# Side-chain changes in a minibinder against TorD

Target, the molecular chaperone TorD: MNPYRYFSLVFSYPTGDMLRQIGDLSGIDAPVRSQAALSGLPLEDAQAEYTRLFISAYPAVLCPPYESYYREGLLYGNSSVESAEWYRRRGLDFTFEGEPADHLSVELEFLALTGDRAFLNKLGQWVYKFTERVKGNSKLYGVCAEELENFLVIELCRTDAVVT

Starting design, an 89-residue minibinder: SEEEREIREEIRRLLEEVLRRRYERRGHSHLKSSSEVAEDSEEDRKMREALRDFYRFMYGGAGGDFSSEEALEKLRERMERVKEYLRRQ

Here is the predicted structure of the unmutated complex.
Amino acid sequence: MNPYRYFSLVFSYPTGDMLRQIGDLSGIDAPVRSQAALSGLPLEDAQAEYTRLFISAYPAVLCPPYESYYREGLLYGNSSVESAEWYRRRGLDFTFEGEPADHLSVELEFLALTGDRAFLNKLGQWVYKFTERVKGNSKLYGVCAEELENFLVIELCRTDAVVT
Amino acid sequence: SEEEREIREEIRRLLEEVLRRRYERRGHSHLKSSSEVAEDSEEDRKMREALRDFYRFMYGGAGGDFSSEEALEKLRERMERVKEYLRRQ
Repeated sequence: MNPYRYFSLVFSYPTGDMLRQIGDLSGIDAPVRSQAALSGLPLEDAQAEYTRLFISAYPAVLCPPYESYYREGLLYGNSSVESAEWYRRRGLDFTFEGEPADHLSVELEFLALTGDRAFLNKLGQWVYKFTERVKGNSKLYGVCAEELENFLVIELCRTDAVVT
Repeated sequence: SEEEREIREEIRRLLEEVLRRRYERRGHSHLKSSSEVAEDSEEDRKMREALRDFYRFMYGGAGGDFSSEEALEKLRERMERVKEYLRRQ
């Protein structure tokens, strides 16, 4: 599995199908703790933690997984429009109704499909603010966030582009 | 306010149910080739608009102002539309 696709799944709403897909670690050289942590829980418990961190709000959502939030302080800002334009330039359309196009899982999916290094640099400008929040608010997803950080540090420091 | 808190909780439940159904039916692929994009129905457009208002309300979004009684009434109407959509699925 492409590591960008792996982390796209990890930060998506958990389902039985998602857990089956991340269980296929062929092609992934490093991140196994997040897979074990997510698979080690009843599905309902993983879903509840996802909801608590990324959906539930009182008084505010703990860890909004949207680029525009960390760059602009609100959803559907310029960053969301920019991400949709990046996708469209590569012949891709965002099809998840209502959700902002700059959700982390969608941006990681785009990188899995394209390997676009300029877009990777764009993601790198905000994602560590998100992962810091996750690590401060969740043991389960803190493991996932740490592994994403370790992967992205390596990818952002590479001198040669990965063409996929 | 207590009314705002009640609305937020109900919207949270609706969003969670929408996400659960979406991912169970469609899987975890959000990007499609432009040649594979399906035709939108009027009902799909209305559903999308309601969900955007929910995200704007929950997270503070561009183009959303939910401070007035009229705005809260509009949210309640969109909540009922989403509930009806879910019943039909």

The site comprised helical and loop surfaces of TorD and a short strand at Leu92 to Phe94. The binder's first helix lay across target Tyr13, Thr51 and Ile55. The segment after it paired with the target strand and set Leu31 among hydrophobic side chains, while the second helix covered target Leu75, Tyr76 and the acidic Glu97 to Glu99 loop.

All complexes described here were computer models, and all binding outcomes were predicted from them rather than measured. Each variant was built on and compared with the baseline, the best design up to that point. Mutations always refer to the binder.

## Val37Ala + Arg52Ala + Gly61Gln

In the starting design, Val37 rested on target Asp93, Arg52 lay against target Tyr76 and Gly98, and Gly61 grazed target Leu74 and Leu75. The variant was a poorer predicted binder. Ala37 kept its contact, but Ala52 no longer reached target Gly98 and Gln61 found no stable partner, so reduced coverage may have contributed.

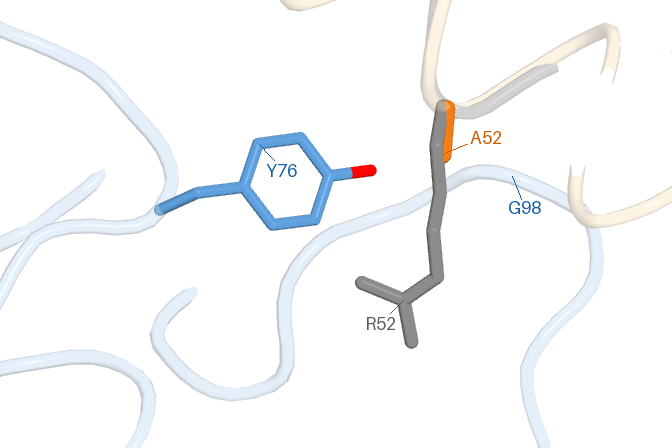
Arg52Ala beside target Tyr76 and Gly98, with the old side chain gray, the new one orange and target residues blue. In every panel, a dashed line is a polar contact in that particular model; the text follows the consensus of the predictions, so the two can differ.

## Arg8Tyr + His30Ala + Lys32Arg

Arg8, in the first helix, hydrogen-bonded to the backbone of target Ala57. Loop residue His30 touched target Phe94, Phe96 and Val106 and bonded to Thr95 and Glu109, while Lys32 paired with the backbone of target Asp93. Predicted binding was stronger, and this variant became the baseline.

Tyr8 packed against target Ala57 and Tyr58, plausibly a useful aromatic contact. Ala30 gave up the side-chain bond to target Glu109 but retained the backbone bonds and packing, suggesting that the imidazole was dispensable. Arg32 behaved like the lysine. No single mutation could be credited.

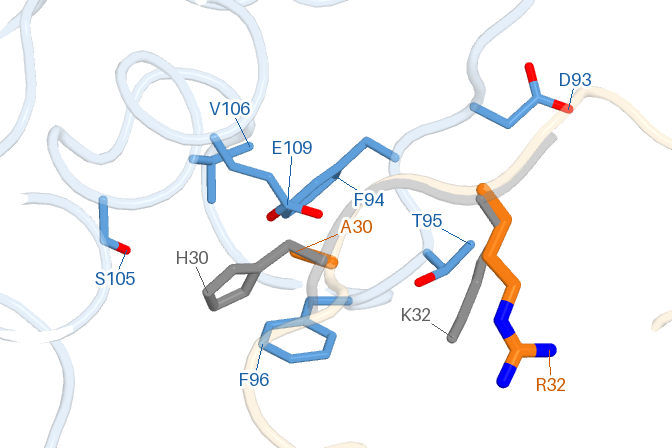
His30Ala and Lys32Arg with target Asp93 to Phe96, Val106 and Glu109.

## Leu19Ile + Ala30Asp + Arg32Asp

Leu19 contacted target Tyr13 and Ile55 from the first helix, while Ala30 and Arg32 made backbone bonds to target Thr95 and Asp93, respectively. The combination was predicted to be strongly deleterious. No reliable binding pose emerged, although repulsion between the new carboxylates and target Asp93 and Glu109 was a reasonable suspect.

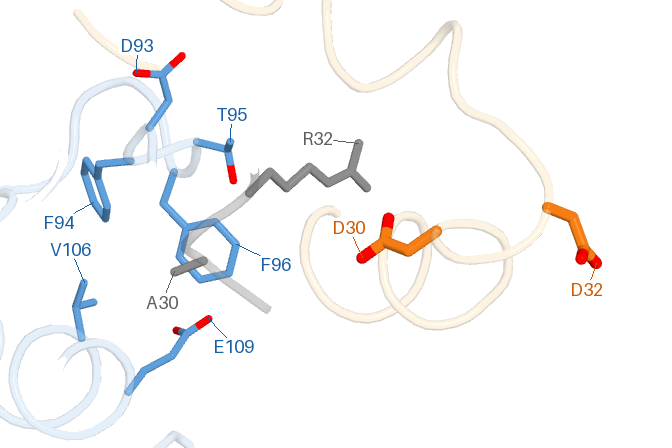
Ala30Asp and Arg32Asp, overlaid on the earlier design's pose, near target Asp93, Thr95 and Glu109.

## Gly27Glu + Tyr55Leu + Tyr59Ala

Loop residue Gly27 had no persistent partner. In the second helix, Tyr55 touched target Tyr66, Leu75, Tyr76, Glu99 and Pro100, and Tyr59 lay against target Val61, Pro64 and Leu75 while bonding to the backbone of Phe54 and Ile55. A much weaker binder was expected from this variant.

Leu55 retained only target Tyr76, and Ala59 only target Leu75. The loss of aromatic packing probably outweighed new bonds from the Glu27 backbone to target Arg5 and Gln21.

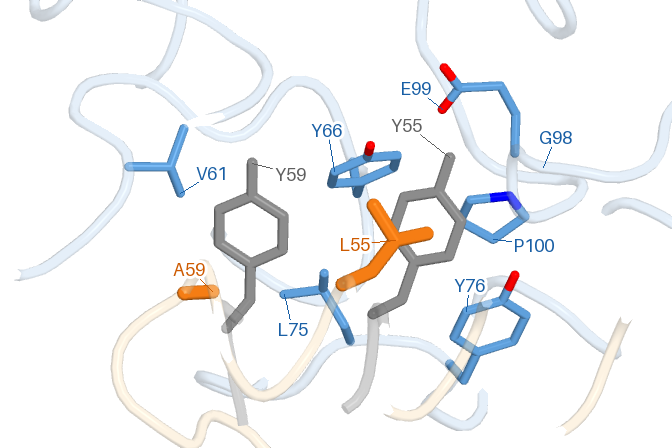
Tyr59Ala and Tyr55Leu near target Val61, Tyr66, Leu75, Tyr76 and Pro100.

## Leu31Ser + Arg52His

Leu31, on the binder's strand, sat among target Tyr87, Phe94, Val106, Phe110 and Leu113, and Arg52 covered target Tyr76 and Gly98. Predicted binding was far weaker, and the complex could not be modeled with confidence. A small polar serine would fill that hydrophobic pocket poorly, though the histidine may have shared responsibility.

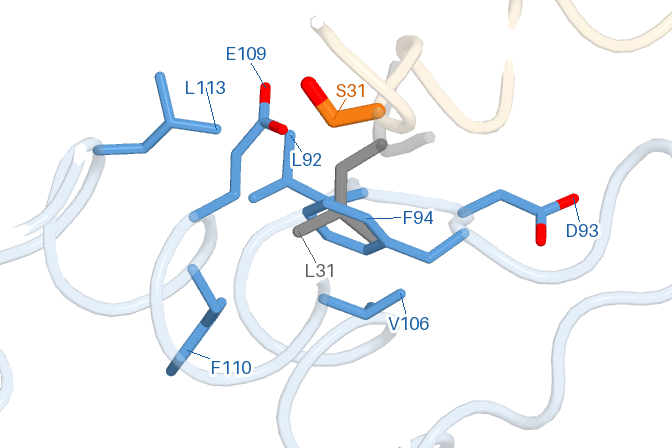
Leu31Ser with target Phe94, Val106, Glu109, Phe110 and Leu113.

## Arg32Lys + Arg48Ala

Arg32 paired with target Asp93 and leaned on Thr95, while Arg48, in the second helix, touched target Glu97 and Gly98. The pair was predicted to be beneficial and was carried into the new baseline.

Lys32 restored the starting residue with the same contacts, and Ala48 still touched target Glu97. Elsewhere, binder Arg22 gained a salt bridge to that glutamate, and the Gly27 backbone bonded to target Arg5 and Gln21. Removing Arg48 may have left the glutamate more available to Arg22, but the mutations were not tested separately.

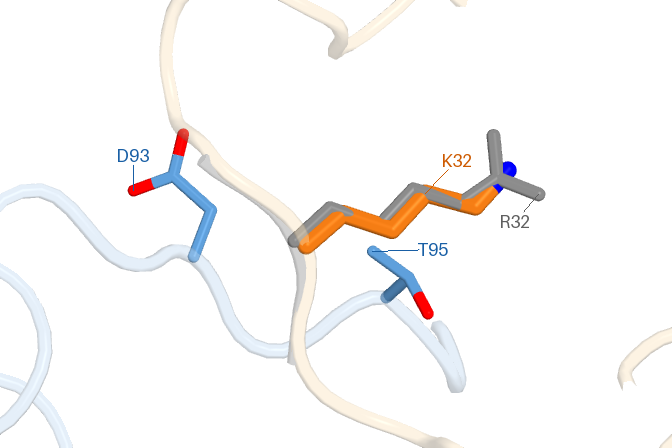
Arg32Lys beside target Asp93 and Thr95.

## Lys32Arg + Ser34Pro

Lys32 paired with target Asp93. Ser34, just beyond the binder's strand, bonded to target Gly91 through both backbone and hydroxyl, and also to Asp93. This variant was a much poorer predicted binder. Arg32 preserved the pairing, whereas Pro34 only brushed the target. Proline has neither an amide hydrogen nor a hydroxyl, making it the likelier cause.

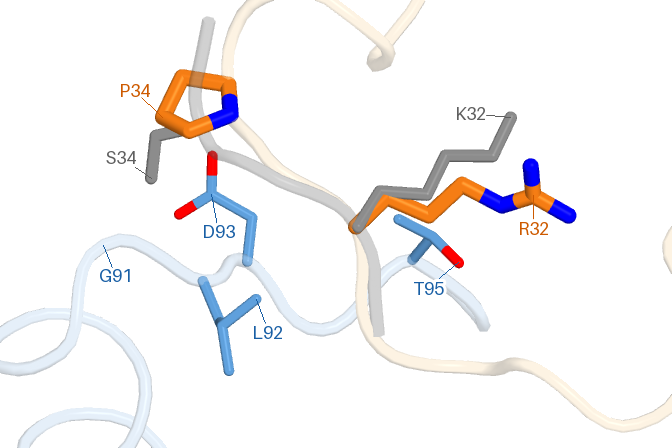
Lys32Arg and Ser34Pro along target Gly91, Leu92, Asp93 and Thr95.

## His28Tyr + Tyr55Met

Loop residue His28 nestled against target Leu9 and Met18 and bonded to Ser12 and Thr15. Tyr55 packed around target Leu75, Tyr76 and Pro100 and bonded to Glu99. Together the mutations were predicted to be deleterious.

Tyr28 exchanged the bond to target Ser12 for bonds to the backbone of Tyr13 and Thr15, and neighboring binder Gly27 lost its bonds. Met55, lacking a hydroxyl, lost the link to target Glu99. Either change could have been responsible.

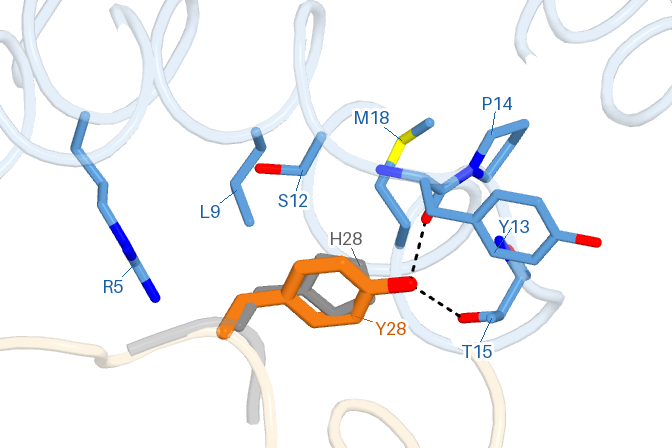
His28Tyr among target Arg5, Leu9, Ser12, Tyr13, Thr15 and Met18.

## His28Tyr + Tyr55Leu + Tyr59Lys

His28 and Tyr55 began with the contacts just described, and Tyr59 lay against target Val61, Pro64, Tyr66 and Leu75. Predicted binding was markedly weaker. Tyr28 rearranged as before, and Leu55 lost target Glu99 and Pro100. Lys59 bonded to target Tyr66 but left Val61 and Pro64, suggesting that a charged chain was a poor substitute for a ring on this nonpolar patch.

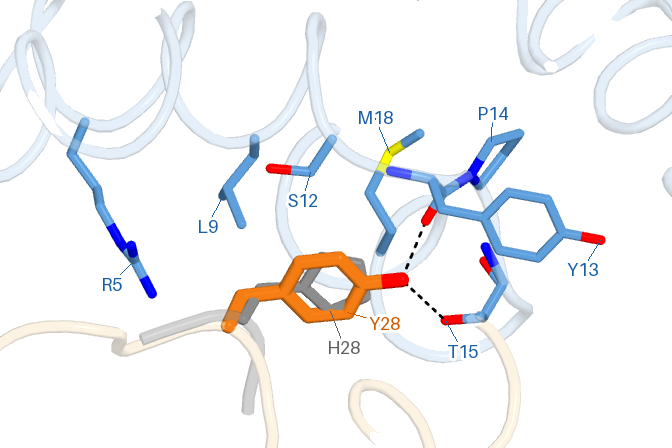
His28Tyr with target Arg5, Leu9, Ser12 to Thr15 and Met18.

## Ser34Pro + Leu51Tyr + Tyr55Met

Ser34 bonded to target Gly91 and Asp93, Leu51 touched target Gly98 from the second helix, and Tyr55 bonded to target Glu99. The variant was expected to be a weaker binder. Pro34 again lost the serine's bonds. Tyr51 took over the bond to target Glu99 that Met55 could not make, perhaps a partial compensation, but binder Arg22 lost its salt bridges.

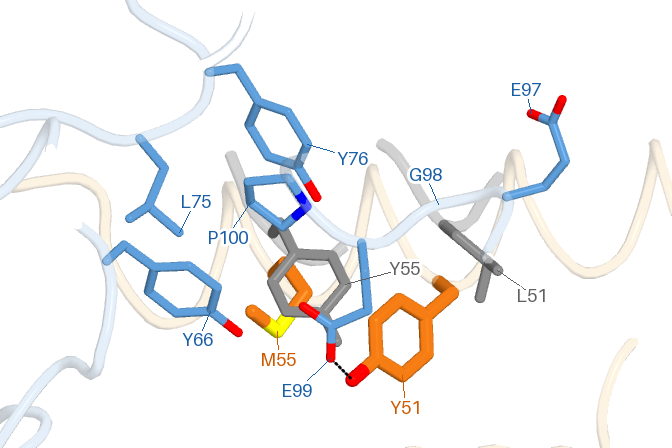
Tyr55Met and Leu51Tyr near target Tyr66, Leu75, Tyr76, Gly98 and Glu99.

## Ser34Asp + Ala48Ile

Ser34 was bonded to target Gly91 and Asp93, and Ala48 touched target Glu97. These mutations were predicted to be highly deleterious. Ile48 kept the alanine's contact, while Asp34 lost the hydrogen bonds and placed a negative charge beside target Asp93, a likely source of repulsion.

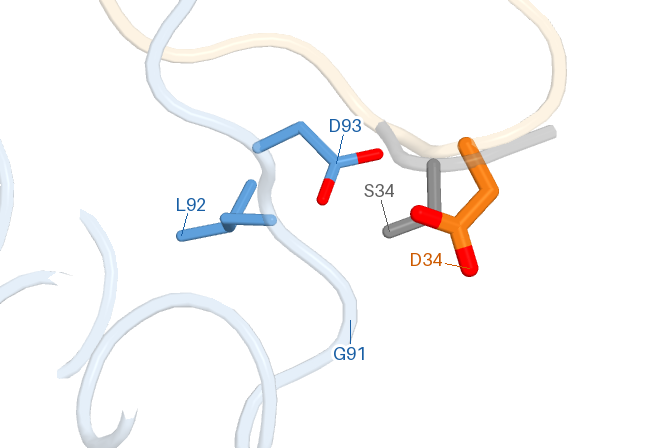
Ser34Asp beside target Gly91, Leu92 and Asp93.

## His28Tyr + Tyr55Met + Arg87Glu

His28 bonded to target Ser12 and Thr15, and Tyr55 to target Glu99, whereas Arg87, in the third helix, had no lasting target contact. The result was a poorer predicted binder. The bonds to target Ser12 and Glu99 again disappeared, and Glu87 stayed off the interface, so the outcome resembled that of the other two mutations alone.

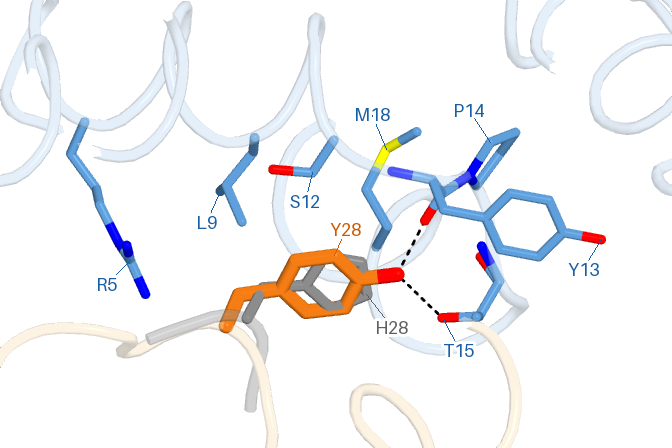
His28Tyr near target Leu9, Ser12, Tyr13, Thr15 and Met18.

## Arg22Lys + Asp40Ile + Tyr59Trp

Arg22, in the first helix, formed salt bridges with target Glu97 and Glu99. Loop residue Asp40 sat near the like-charged target Glu97, and Tyr59 occupied the patch around target Pro64. Predicted binding was weaker.

Ile40 removed the charge opposition, and Trp59 extended its packing to target Phe54, Ile55 and Pro65. Lys22, however, lost both the salt bridge and a backbone bond to target Glu97. That loss, or the indole's bulk, may have offset the apparent gains.

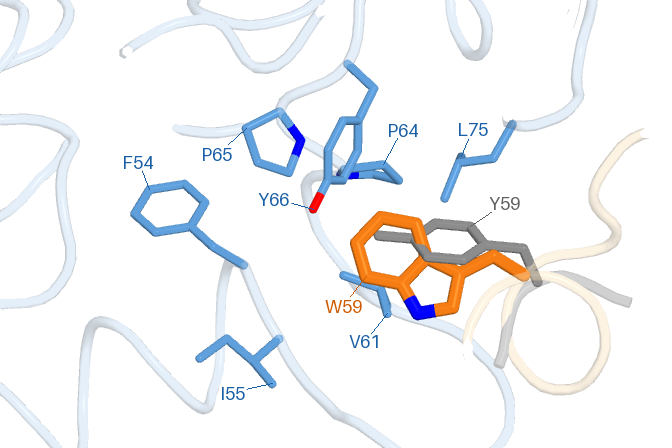
Tyr59Trp among target Phe54, Ile55, Val61, Pro64, Pro65, Tyr66 and Leu75.

## Ser34Met + Met58Trp

Ser34 bonded to target Gly91 and Asp93, and Met58, in the second helix, lay on target Ser56 and Ala57. The variant was expected to be a far weaker binder. Met34 kept the backbone pairing and reached target Arg88 and Leu92, but lacked the hydroxyl bonds. Trp58 made only glancing contact, possibly because its rigid ring could not settle where methionine had.

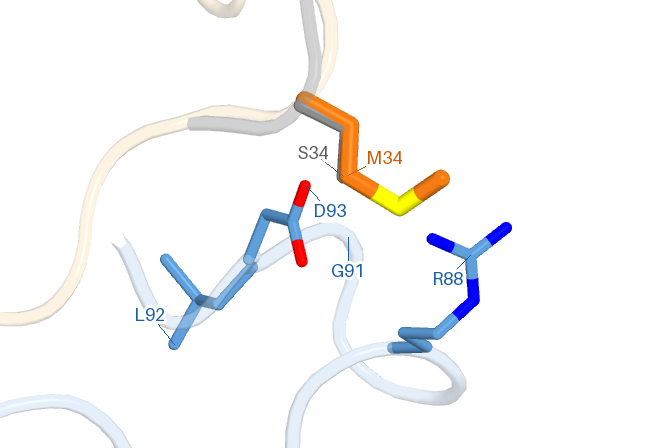
Ser34Met with target Arg88, Gly91, Leu92 and Asp93.

## Ala30Asn + Ser34Val

Ala30 fitted against target Phe94 and Phe96, while Ser34 bonded to target Gly91 and Asp93. The pair was predicted to be deleterious. Both positions kept their backbone bonds, but Asn30 lost target Phe96 and Val34 replaced the hydroxyl bonds with packing. Main-chain pairing alone thus appeared insufficient.

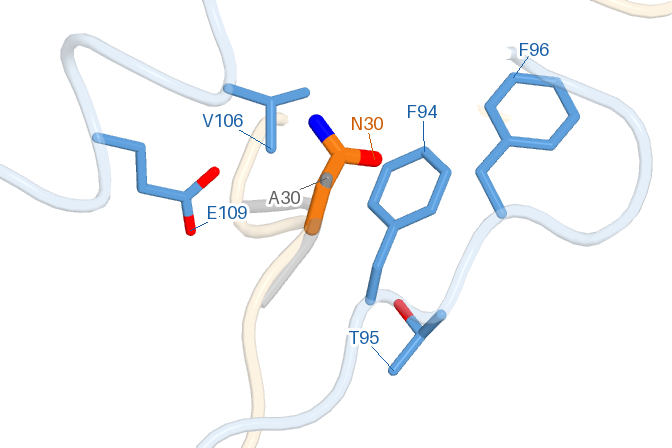
Ala30Asn near target Phe94, Thr95, Phe96, Val106 and Glu109.

## Arg20Met + Tyr59Glu

Arg20 rested on target Tyr13 from the first helix, and Tyr59 contacted target Val61, Pro64, Tyr66 and Leu75. This variant was a poorer predicted binder. Met20 preserved its contact, whereas Glu59 shifted toward target Leu74 and bonded to the Leu75 backbone. Leaving the rest of the nonpolar patch was the more probable cost.

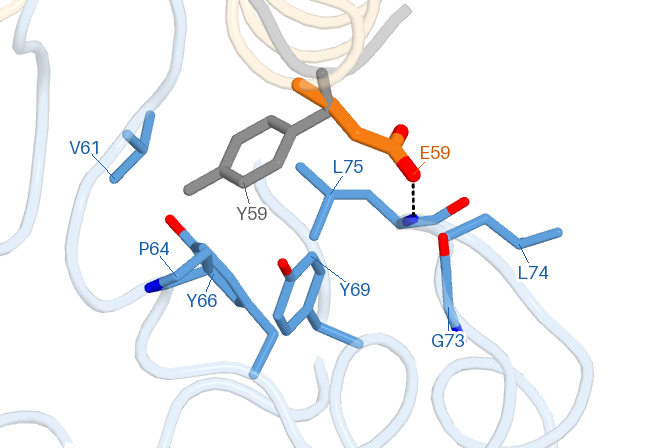
Tyr59Glu near target Val61, Pro64, Tyr66, Leu74 and Leu75.

## The resulting design and the site's preferences

The best design overall came from the Arg32Lys + Arg48Ala variant and differed from the start by Arg8Tyr + His30Ala + Arg48Ala. It was a much better predicted binder than the starting design, with a confidently modeled interface.

Final sequence: SEEEREIYEEIRRLLEEVLRRRYERRGHSALKSSSEVAEDSEEDRKMAEALRDFYRFMYGGAGGDFSSEEALEKLRERMERVKEYLRRQ

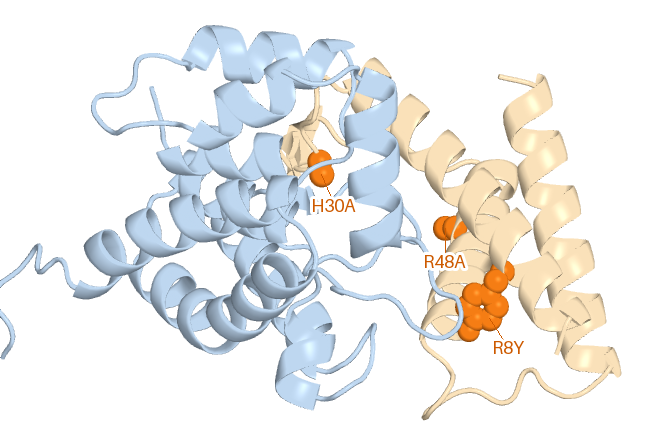
The final complex, with the target pale blue, the binder pale orange and side chains that differ from the start as orange spheres.

Because mutations always came in groups, preferences at single positions remained inferences. Along the target strand, the predictions favored a small residue at binder position 30, hydrophobic Leu31 in the pocket by target Phe94 and Phe110, lysine or arginine at 32, and Ser34, whose hydroxyl bonded to target Gly91 and Asp93. Every variant that replaced this serine had weaker predicted binding.

In the binder's helices, the models favored tyrosine at 8 against target Tyr58, at 55 beside target Tyr76 and Glu99, and at 59 on the patch around target Pro64. They also favored Arg22 facing the acidic loop, with alanine at 48, and retaining His28, Arg52 and Met58. They disfavored acidic residues near target Asp93 and Glu109, proline at 34, a small polar residue at 31, and smaller or charged replacements for the second helix's tyrosines at 55 and 59.